Substitutions in a minibinder against a Selenomonadaceae helix-turn-helix protein

The target is a helix-turn-helix protein from Selenomonadaceae.

Target sequence: MANPYYQARLHAAERDTAFESRVSAGAMVGISSTRLYQIERGLQEPHRDELLIMAEVYEAPELLRYYCDMMCPVGRRLRELEEKRPLRE

Starting binder: SKEEKEMKEKLIAIMKERGEKFLAKLKEMEDPEQSVKEFMNSLLAELKEVYIADMPDGSEEAFDAFMEAGKLDNALDALADMLEAALAN

Predicted structure:
């Protein structure tokens, strides 16, 4: 899985093996392991509060950037404009 | 335990049956990518319902622990990967 929430958990697991398990990692972020699996597989989106907790607990501020880029209306609109009008390099 | 072994076999059988039937219809669906997500979420809900109904002291927390201990989340990943690969072809 190349999902950013999954990658963040794996990186956290390098520092603390408790993050290797979705059951234990889920307990630390307040999300059931089933829902965490669904989020990591792209089957469901995390709520904003869950995202903030994951970013803090996993020490993964890149999750905030990902959310702003993909879910924020401004970021999503900017991406759409870039796709239709590629920047001159 | 024997009950746990039988439940694991039952959940795997459900995954196989539902997965095969869904895969056969996948390319005919209007939005196959979204349909895979909906299928996986529905499958997880069915597995949880079956576990809670049949296992002594069944709960969502017990189901989560059971899926991880039995590596059934790995089986779900394998199924999801197969369906996603079918989309790419």
């Amino acid at each position: 899985m190349a999902n950013p929430y999954y990658q963040a958990r794996l990186h956290a697991a390098e520092r603390d093996t408790a993050f290797e398990s979705r059951v234990s990692a889920g307990a630390m972020v307040g999300i059931s392991s089933t829902r965490l699996y669904q989020i990591e597989r792209g089957l469901q989106e995390p709520h904003r509060d869950e995202l903030l907790i994951m970013a803090e607990v996993y020490e993964a501020p890149e999750l905030l950037r990902y959310y702003c880029d993909m879910m924020c209306p401004v970021g999503r609109r900017l991406r759409e404009l870039e796709e239709k009008r590629p920047l001159r390099e | 335990s024997k009950e746990e072994k039988e439940m694991k076999e039952k959940l795997i059988a459900i995954m196989k049956e539902r997965g095969e039937k869904f895969l056969a219809k996948l390319k005919e669906m209007e939005d196959p990518e979204q349909s895979v997500k909906e299928f996986m979420n529905s499958l997880l809900a069915e597995l949880k319902e079956v576990y809670i109904a049949d296992m002594p002291d069944g709960s969502e927390e017990a189901f989560d622990a059971f899926m991880e201990a039995g590596k059934l989340d790995n089986a779900l990943d394998a199924l999801a990967d197969m369906l996603e690969a079918a989309l790419a072809n």

Every structure and every effect on binding described here is computed rather than measured.

The first round changes D to S at binder position 77, in helix 4, with no predicted effect on binding. The aspartate lies against target Y37, hydrogen-bonds to it and forms a salt bridge with target R41. Serine gives up the charge but hydrogen-bonds to Y37 through both side chain and backbone, while binder D73 settles against the same ring. These gains may offset the lost salt bridge. The starting sequence remains the working design.

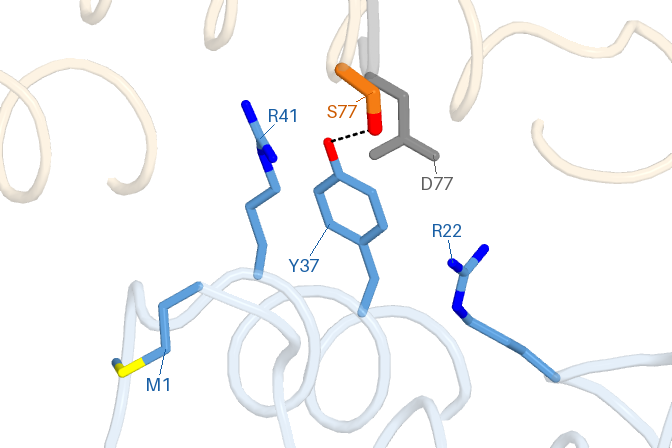
D to S at position 77, with the old side chain in gray, the new one in orange and target M1, R22, Y37 and R41 in blue. In every panel, a dashed line is a polar contact in that particular model; only those that persist from model to model count as bonds in the text.

Round 2 combines I to L at position 12, K to A at position 21 and D to S at position 77. Against the working design, predicted binding is weaker. S77 behaves as before, and the other two positions, both in helix 1, have no steady contact with the target in either form. Since the serine alone is neutral, the cost probably comes from helix 1 or from the combination. None of the three is kept.

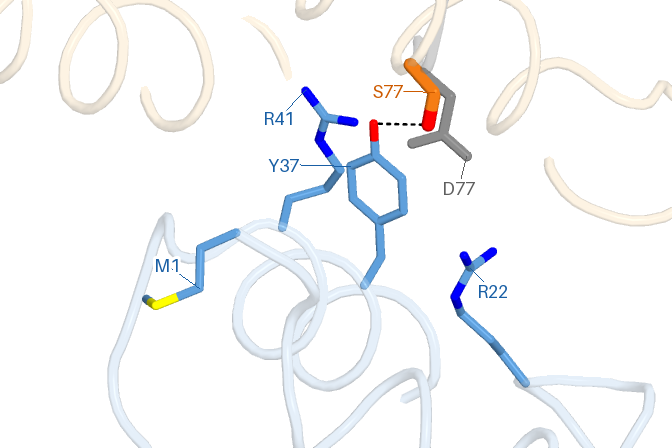
D to S at position 77, shown with target M1, R22, Y37 and R41.

In round 3, the variant with K to R at position 16 keeps its predicted affinity. Neither side chain at this helix 1 site engages the target, and both are long and positively charged, so the result is unsurprising. K16 stays.

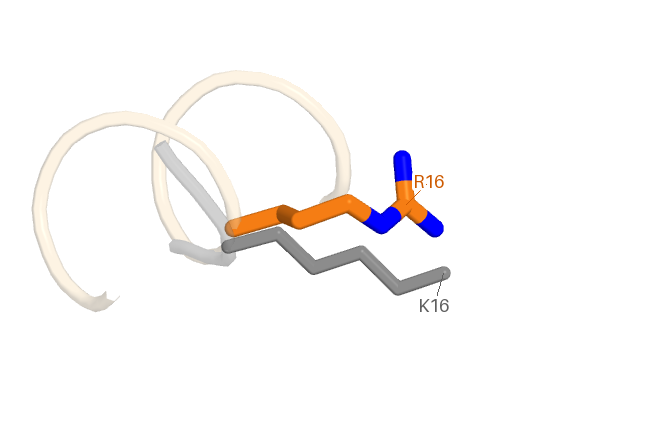
K to R at position 16, with no target residue near enough to draw.

Round 4 changes L to S at position 44, and the variant is expected to bind far worse. From helix 2, the leucine rests against target T34, Y37 and Q38. With serine, the binder can no longer be placed reliably on the target. A small polar side chain presumably cannot supply the nonpolar surface that this patch needs, and L44 is retained.

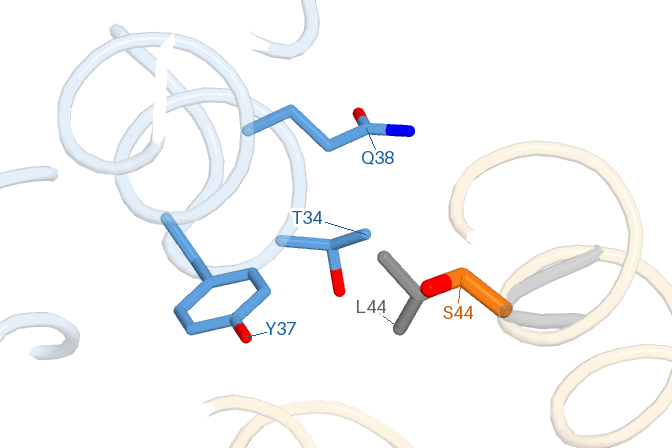
L to S at position 44, laid onto the earlier design's pose beside target T34, Y37 and Q38.

Round 5 tries L to F at position 44. With this substitution in place, the binder is predicted to hold the target far more loosely. Again there is no trustworthy pose from which to read new contacts. Phenylalanine is amply hydrophobic, so the two results together suggest that the space beside target T34, Y37 and Q38 selects for size and shape too. The leucine stays.

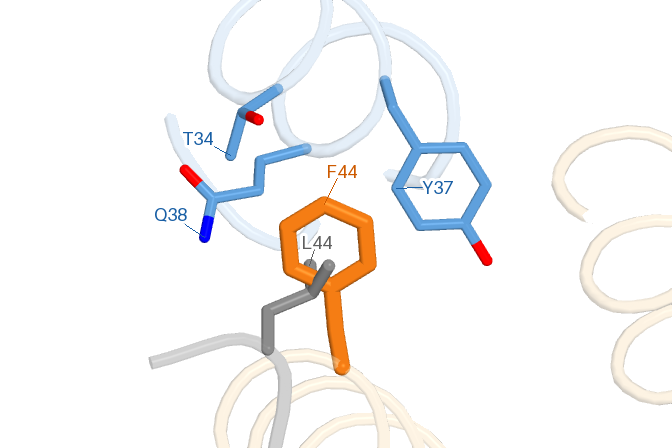
L to F at position 44, beside target T34, Y37 and Q38.

Carrying K to T at position 37, N to S at position 41 and E to Y at position 84, the round 6 variant is modelled as a far weaker binder. In the working design, binder K37 leans on target L43, binder N41 hydrogen-bonds to target Q38 and the L43 backbone, and binder E84 pairs with target R41. The variant has no dependable binding geometry. Shortening the helix 2 side chains and removing the helix 4 charge could each hurt, but their effects cannot be separated. The set is dropped.

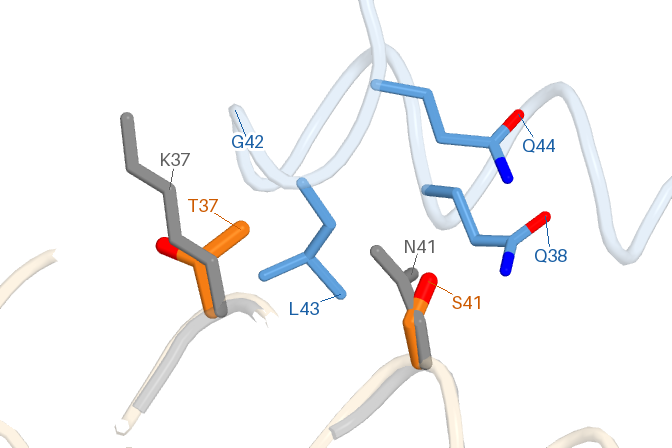
N to S at position 41 and K to T at position 37, laid onto the earlier pose with target Q38, G42, L43 and Q44.

When introduced in round 7, D to Y at position 81 severely impairs predicted binding. D81 belongs to a row of helix 4 acids, with D77 and E84, that form salt bridges with target R41. Tyrosine removes the charge and adds a bulky ring, either of which might explain why no convincing complex emerges. D81 is retained.

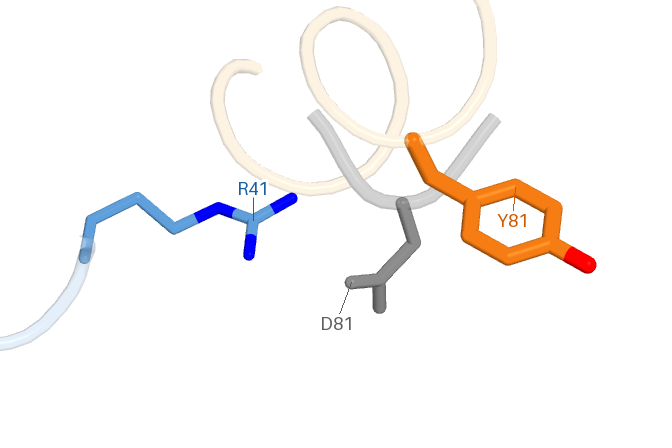
D to Y at position 81, next to target R41.

Round 8 sets A to T at position 80 against the working design, and the two are computed to be equivalent. Alanine touches target R41 from helix 4, and threonine does the same without adding a hydrogen bond. There seems to be room for a small branched side chain but no reward for it, so alanine stays.

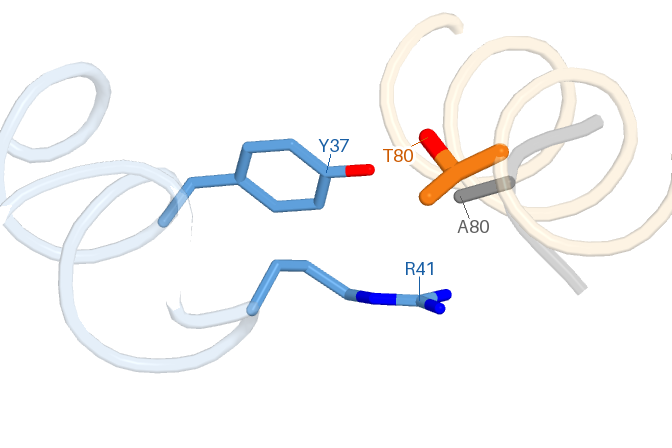
A to T at position 80, with target Y37 and R41.

In round 9, the variant with K to A at position 21 gains predicted affinity. Neither residue makes steady contact with the target. Elsewhere, binder M67 and D73 come to lie against target Y37, while binder L44 loses touch with target T34 and binder D64 loses its hydrogen bond to target S33. Alanine favors helices and may subtly adjust the bundle, though the contacts give no clear explanation. This becomes the working design, and suspicion for round 2 now falls on L12 or on the combination.

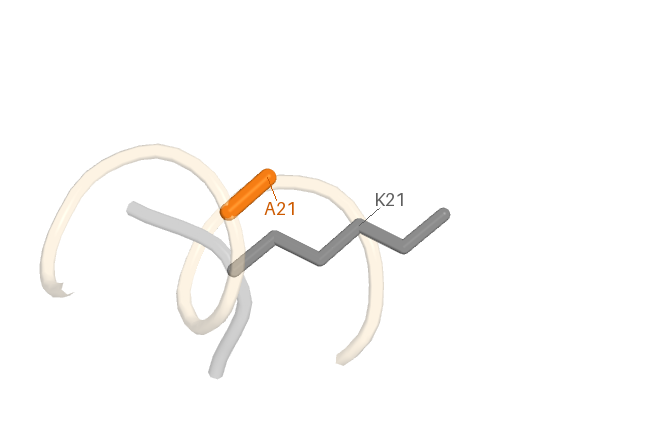
K to A at position 21, with no target residue close enough to show.

Round 10 changes A to Q at position 80, and the variant is expected to bind better. Where alanine only touches target R41, glutamine hydrogen-bonds to its side chain and backbone and extends to target L43. Binder D77 also closes on R41, adding packing and a backbone hydrogen bond, although binder E84 loses its salt bridge. Binder L44 shifts from target Y37 to T34. The longer amide probably reaches partners that alanine and threonine cannot, and Q80 is carried forward.

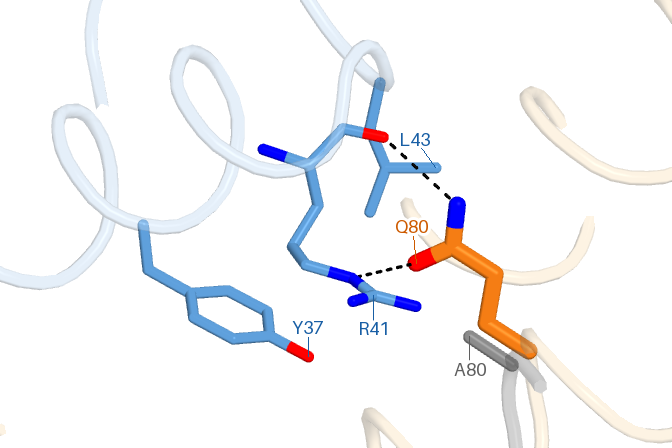
A to Q at position 80, with target Y37, R41 and L43.

Once M to I at position 15 is introduced in round 11, the binder is predicted to hold the target as before. This helix 1 site has no lasting target contact with either side chain. Binder L44 regains its contact with target Y37, to no evident benefit, and M15 stays.

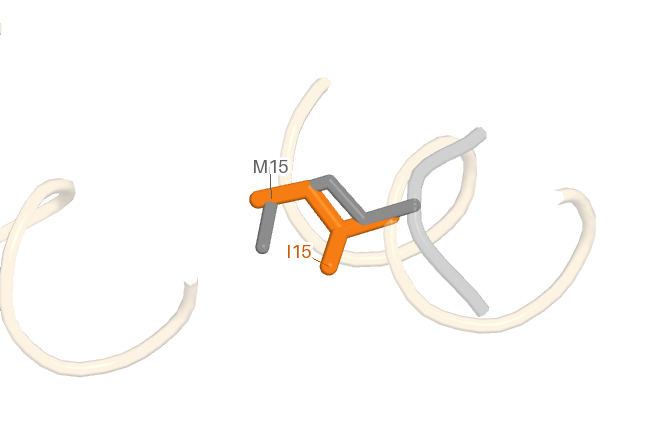
M to I at position 15, with no target residue within drawing range.

Carrying F to H at position 66, G to Q at position 70 and A to V at position 75, the round 12 variant is modelled as a stronger binder. None of these sites, the first two in helix 3 and the other in helix 4, steadily contacts the target before or after. Binder E68 picks up a hydrogen bond to the backbone of target V23, binder L44 moves from target T34 to Y37, and binder M67 leaves that ring. Replacing glycine could stiffen helix 3, or the helices could pack differently, but no single substitution can be credited. All three enter the working design.

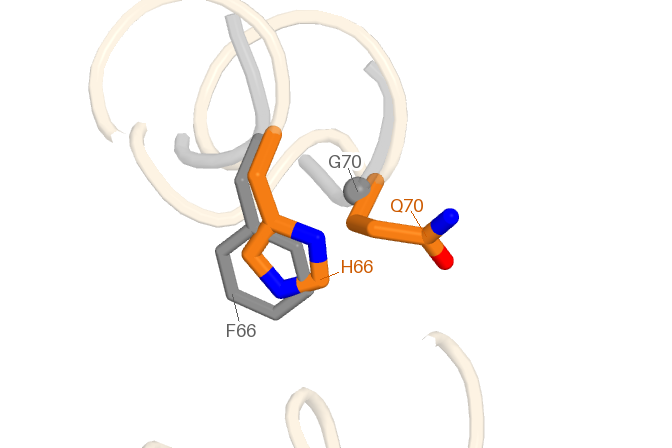
F to H at position 66 and G to Q at position 70, with no target residue near enough to appear.

Round 13 introduces D to Q at position 77, Q to W at position 80 and D to E at position 81, which together greatly impair predicted binding. All three original residues engage target R41, with D77 also holding target Y37 and Q80 reaching target L43. The variant's placement is too uncertain to interpret. Removing one charge, displacing another and inserting an indole between them plausibly dismantles the arginine's site. The set is discarded.

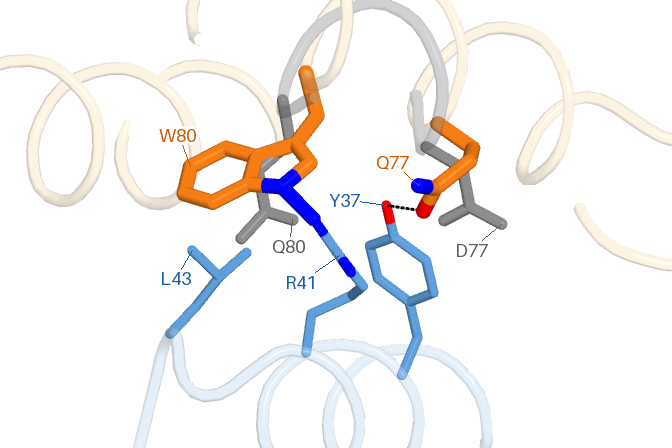
D to Q at position 77 and Q to W at position 80, with target Y37, R41 and L43.

Round 14 compares D to E at position 77 with the working design, and computed binding is weaker. Glutamate still lies against target Y37 and R41 and keeps the backbone hydrogen bond to Y37. However, it loses the side-chain hydrogen bond to that tyrosine, and its salt bridge switches from R41 to target R22. Serine, in an earlier background, lost the R41 bridge harmlessly while preserving that hydrogen bond, so a short polar side chain may matter more here than charge. D77 stays.

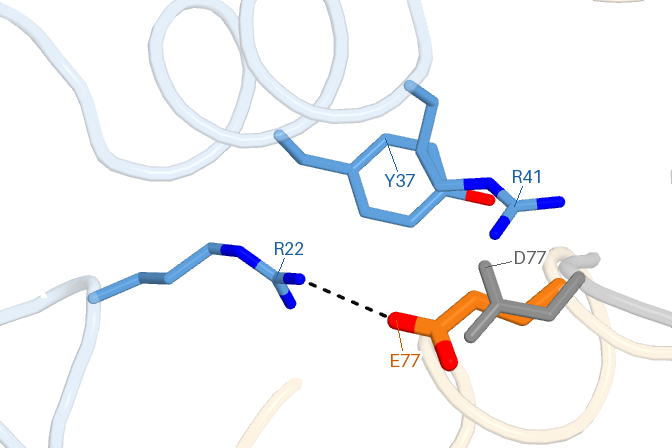
D to E at position 77, among target R22, Y37 and R41.

In round 15, the variant with Q to V at position 80 keeps its predicted affinity. Valine touches target R41 but lacks glutamine's hydrogen bonds and its reach to target L43. Packing is also lost between binder L44 and target Y37, and between binder D77 and R41. In return, binder E84 recovers its salt bridge to R41 and binder N41 meets target Q44. The interface can apparently compensate for the missing amide, but with nothing gained, Q80 remains.

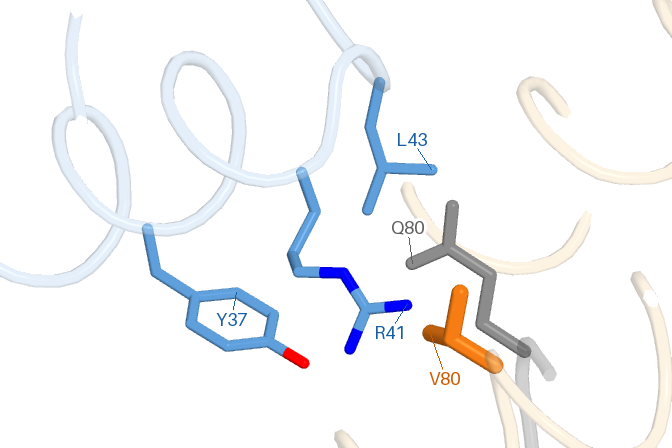
Q to V at position 80, with target Y37, R41 and L43.

Carrying F to L at position 63, D to L at position 64 and D to E at position 73, the round 16 variant is expected to be a far weaker binder. Binder F63 only grazes target T34, whereas binder D64 hydrogen-bonds to target S33 and T34, and binder D73 pairs with target R22 while resting on Y37. No reliable complex is obtained for the variant. Leucine's inability to bond to those hydroxyls is a plausible cause, though it is not tested alone. None of the three is kept.

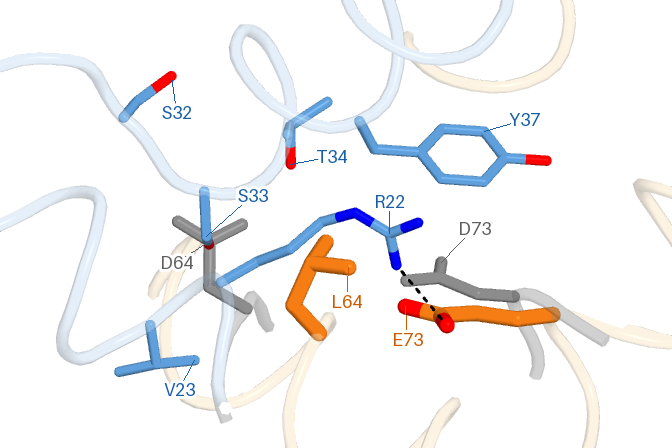
D to L at position 64 and D to E at position 73, with target R22, V23, S32, S33, T34 and Y37.

With N to L at position 41 in place for round 17, the binder is predicted to hold the target far more loosely. Leucine fits against target Q38, L43 and Q44 but cannot reproduce asparagine's hydrogen bonds to Q38 and the L43 backbone. Binder L44 also slips from target Y37 to T34, and binder E68 loses its bond to the backbone of target V23. The two side chains are similar in size, which points to the amide's hydrogen bonding as the important feature. N41 stays.

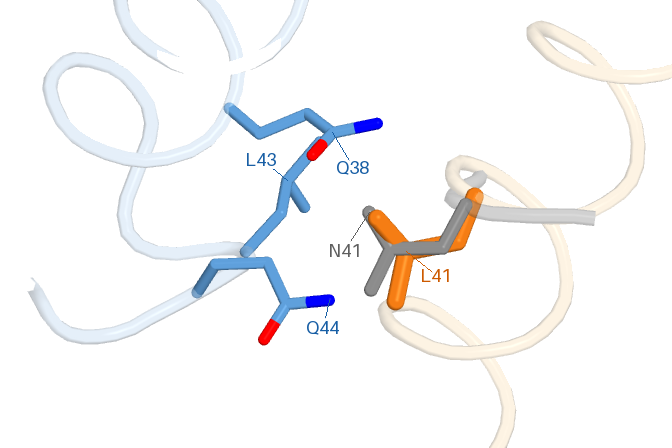
N to L at position 41, beside target Q38, L43 and Q44.

When introduced in round 18, D to F at position 73 impairs predicted binding. The ring keeps this helix 4 site in contact with target Y37 and adds target T34, but forfeits the salt bridge to target R22. Binder E68 also lets go of target S21 and the R22 backbone. Extra packing, of binder N41 on target L43 and binder L44 on target T34, apparently cannot repay those polar losses. D73 is retained.

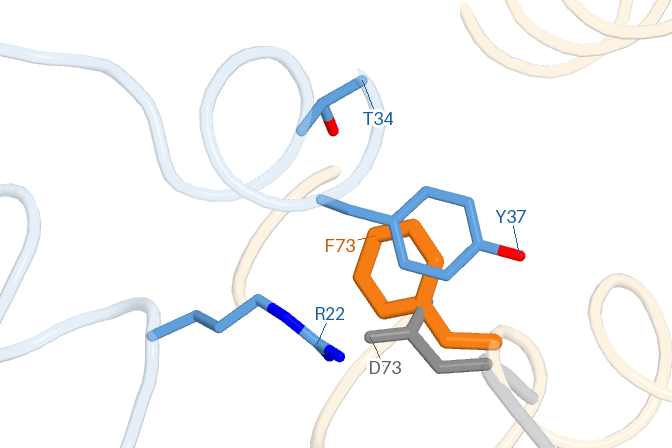
D to F at position 73, with target R22, T34 and Y37.

The best design is therefore the one from round 12, carrying A21, H66, Q70, V75 and Q80. It is predicted to bind far better than the starting binder, and its interface is modelled with confidence.

Final binder: SKEEKEMKEKLIAIMKERGEAFLAKLKEMEDPEQSVKEFMNSLLAELKEVYIADMPDGSEEAFDAHMEAQKLDNVLDALQDMLEAALAN

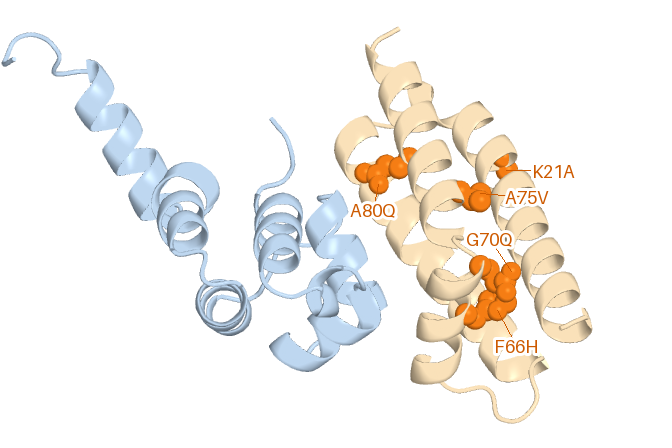
The whole final complex, with the target in pale blue, the binder in pale orange and the side chains that differ from the start as orange spheres.

For this target, the predictions favor a largely polar interface around a closely fitted hydrophobic patch. On binder helix 2, they favor leucine at position 44 against target Y37 and Q38, and asparagine at position 41 to bond with target Q38 and the L43 backbone, while binder K37 and M40 cover the L43 side chain. On helix 3, binder D64 supplies a carboxylate for target S33 and T34, and binder E68 does so for target S21 and the backbone of R22 and V23, although neither position is varied alone.

On helix 4, the favored pattern is aspartate at position 73 for target R22, leucine at 76 and a short hydrogen-bonding residue at 77 for target Y37, and aspartate at 81 for target R41. Glutamine at 80 improves on alanine beside that arginine, though valine does about as well as glutamine in the later background. Positions away from the interface can also help, for reasons the contacts leave open. The predictions argue against a much smaller or bulkier residue at 44, a longer acid at 77, and trading the polar side chains at 41, 73 or 81 for hydrophobic or aromatic ones, even where that adds packing.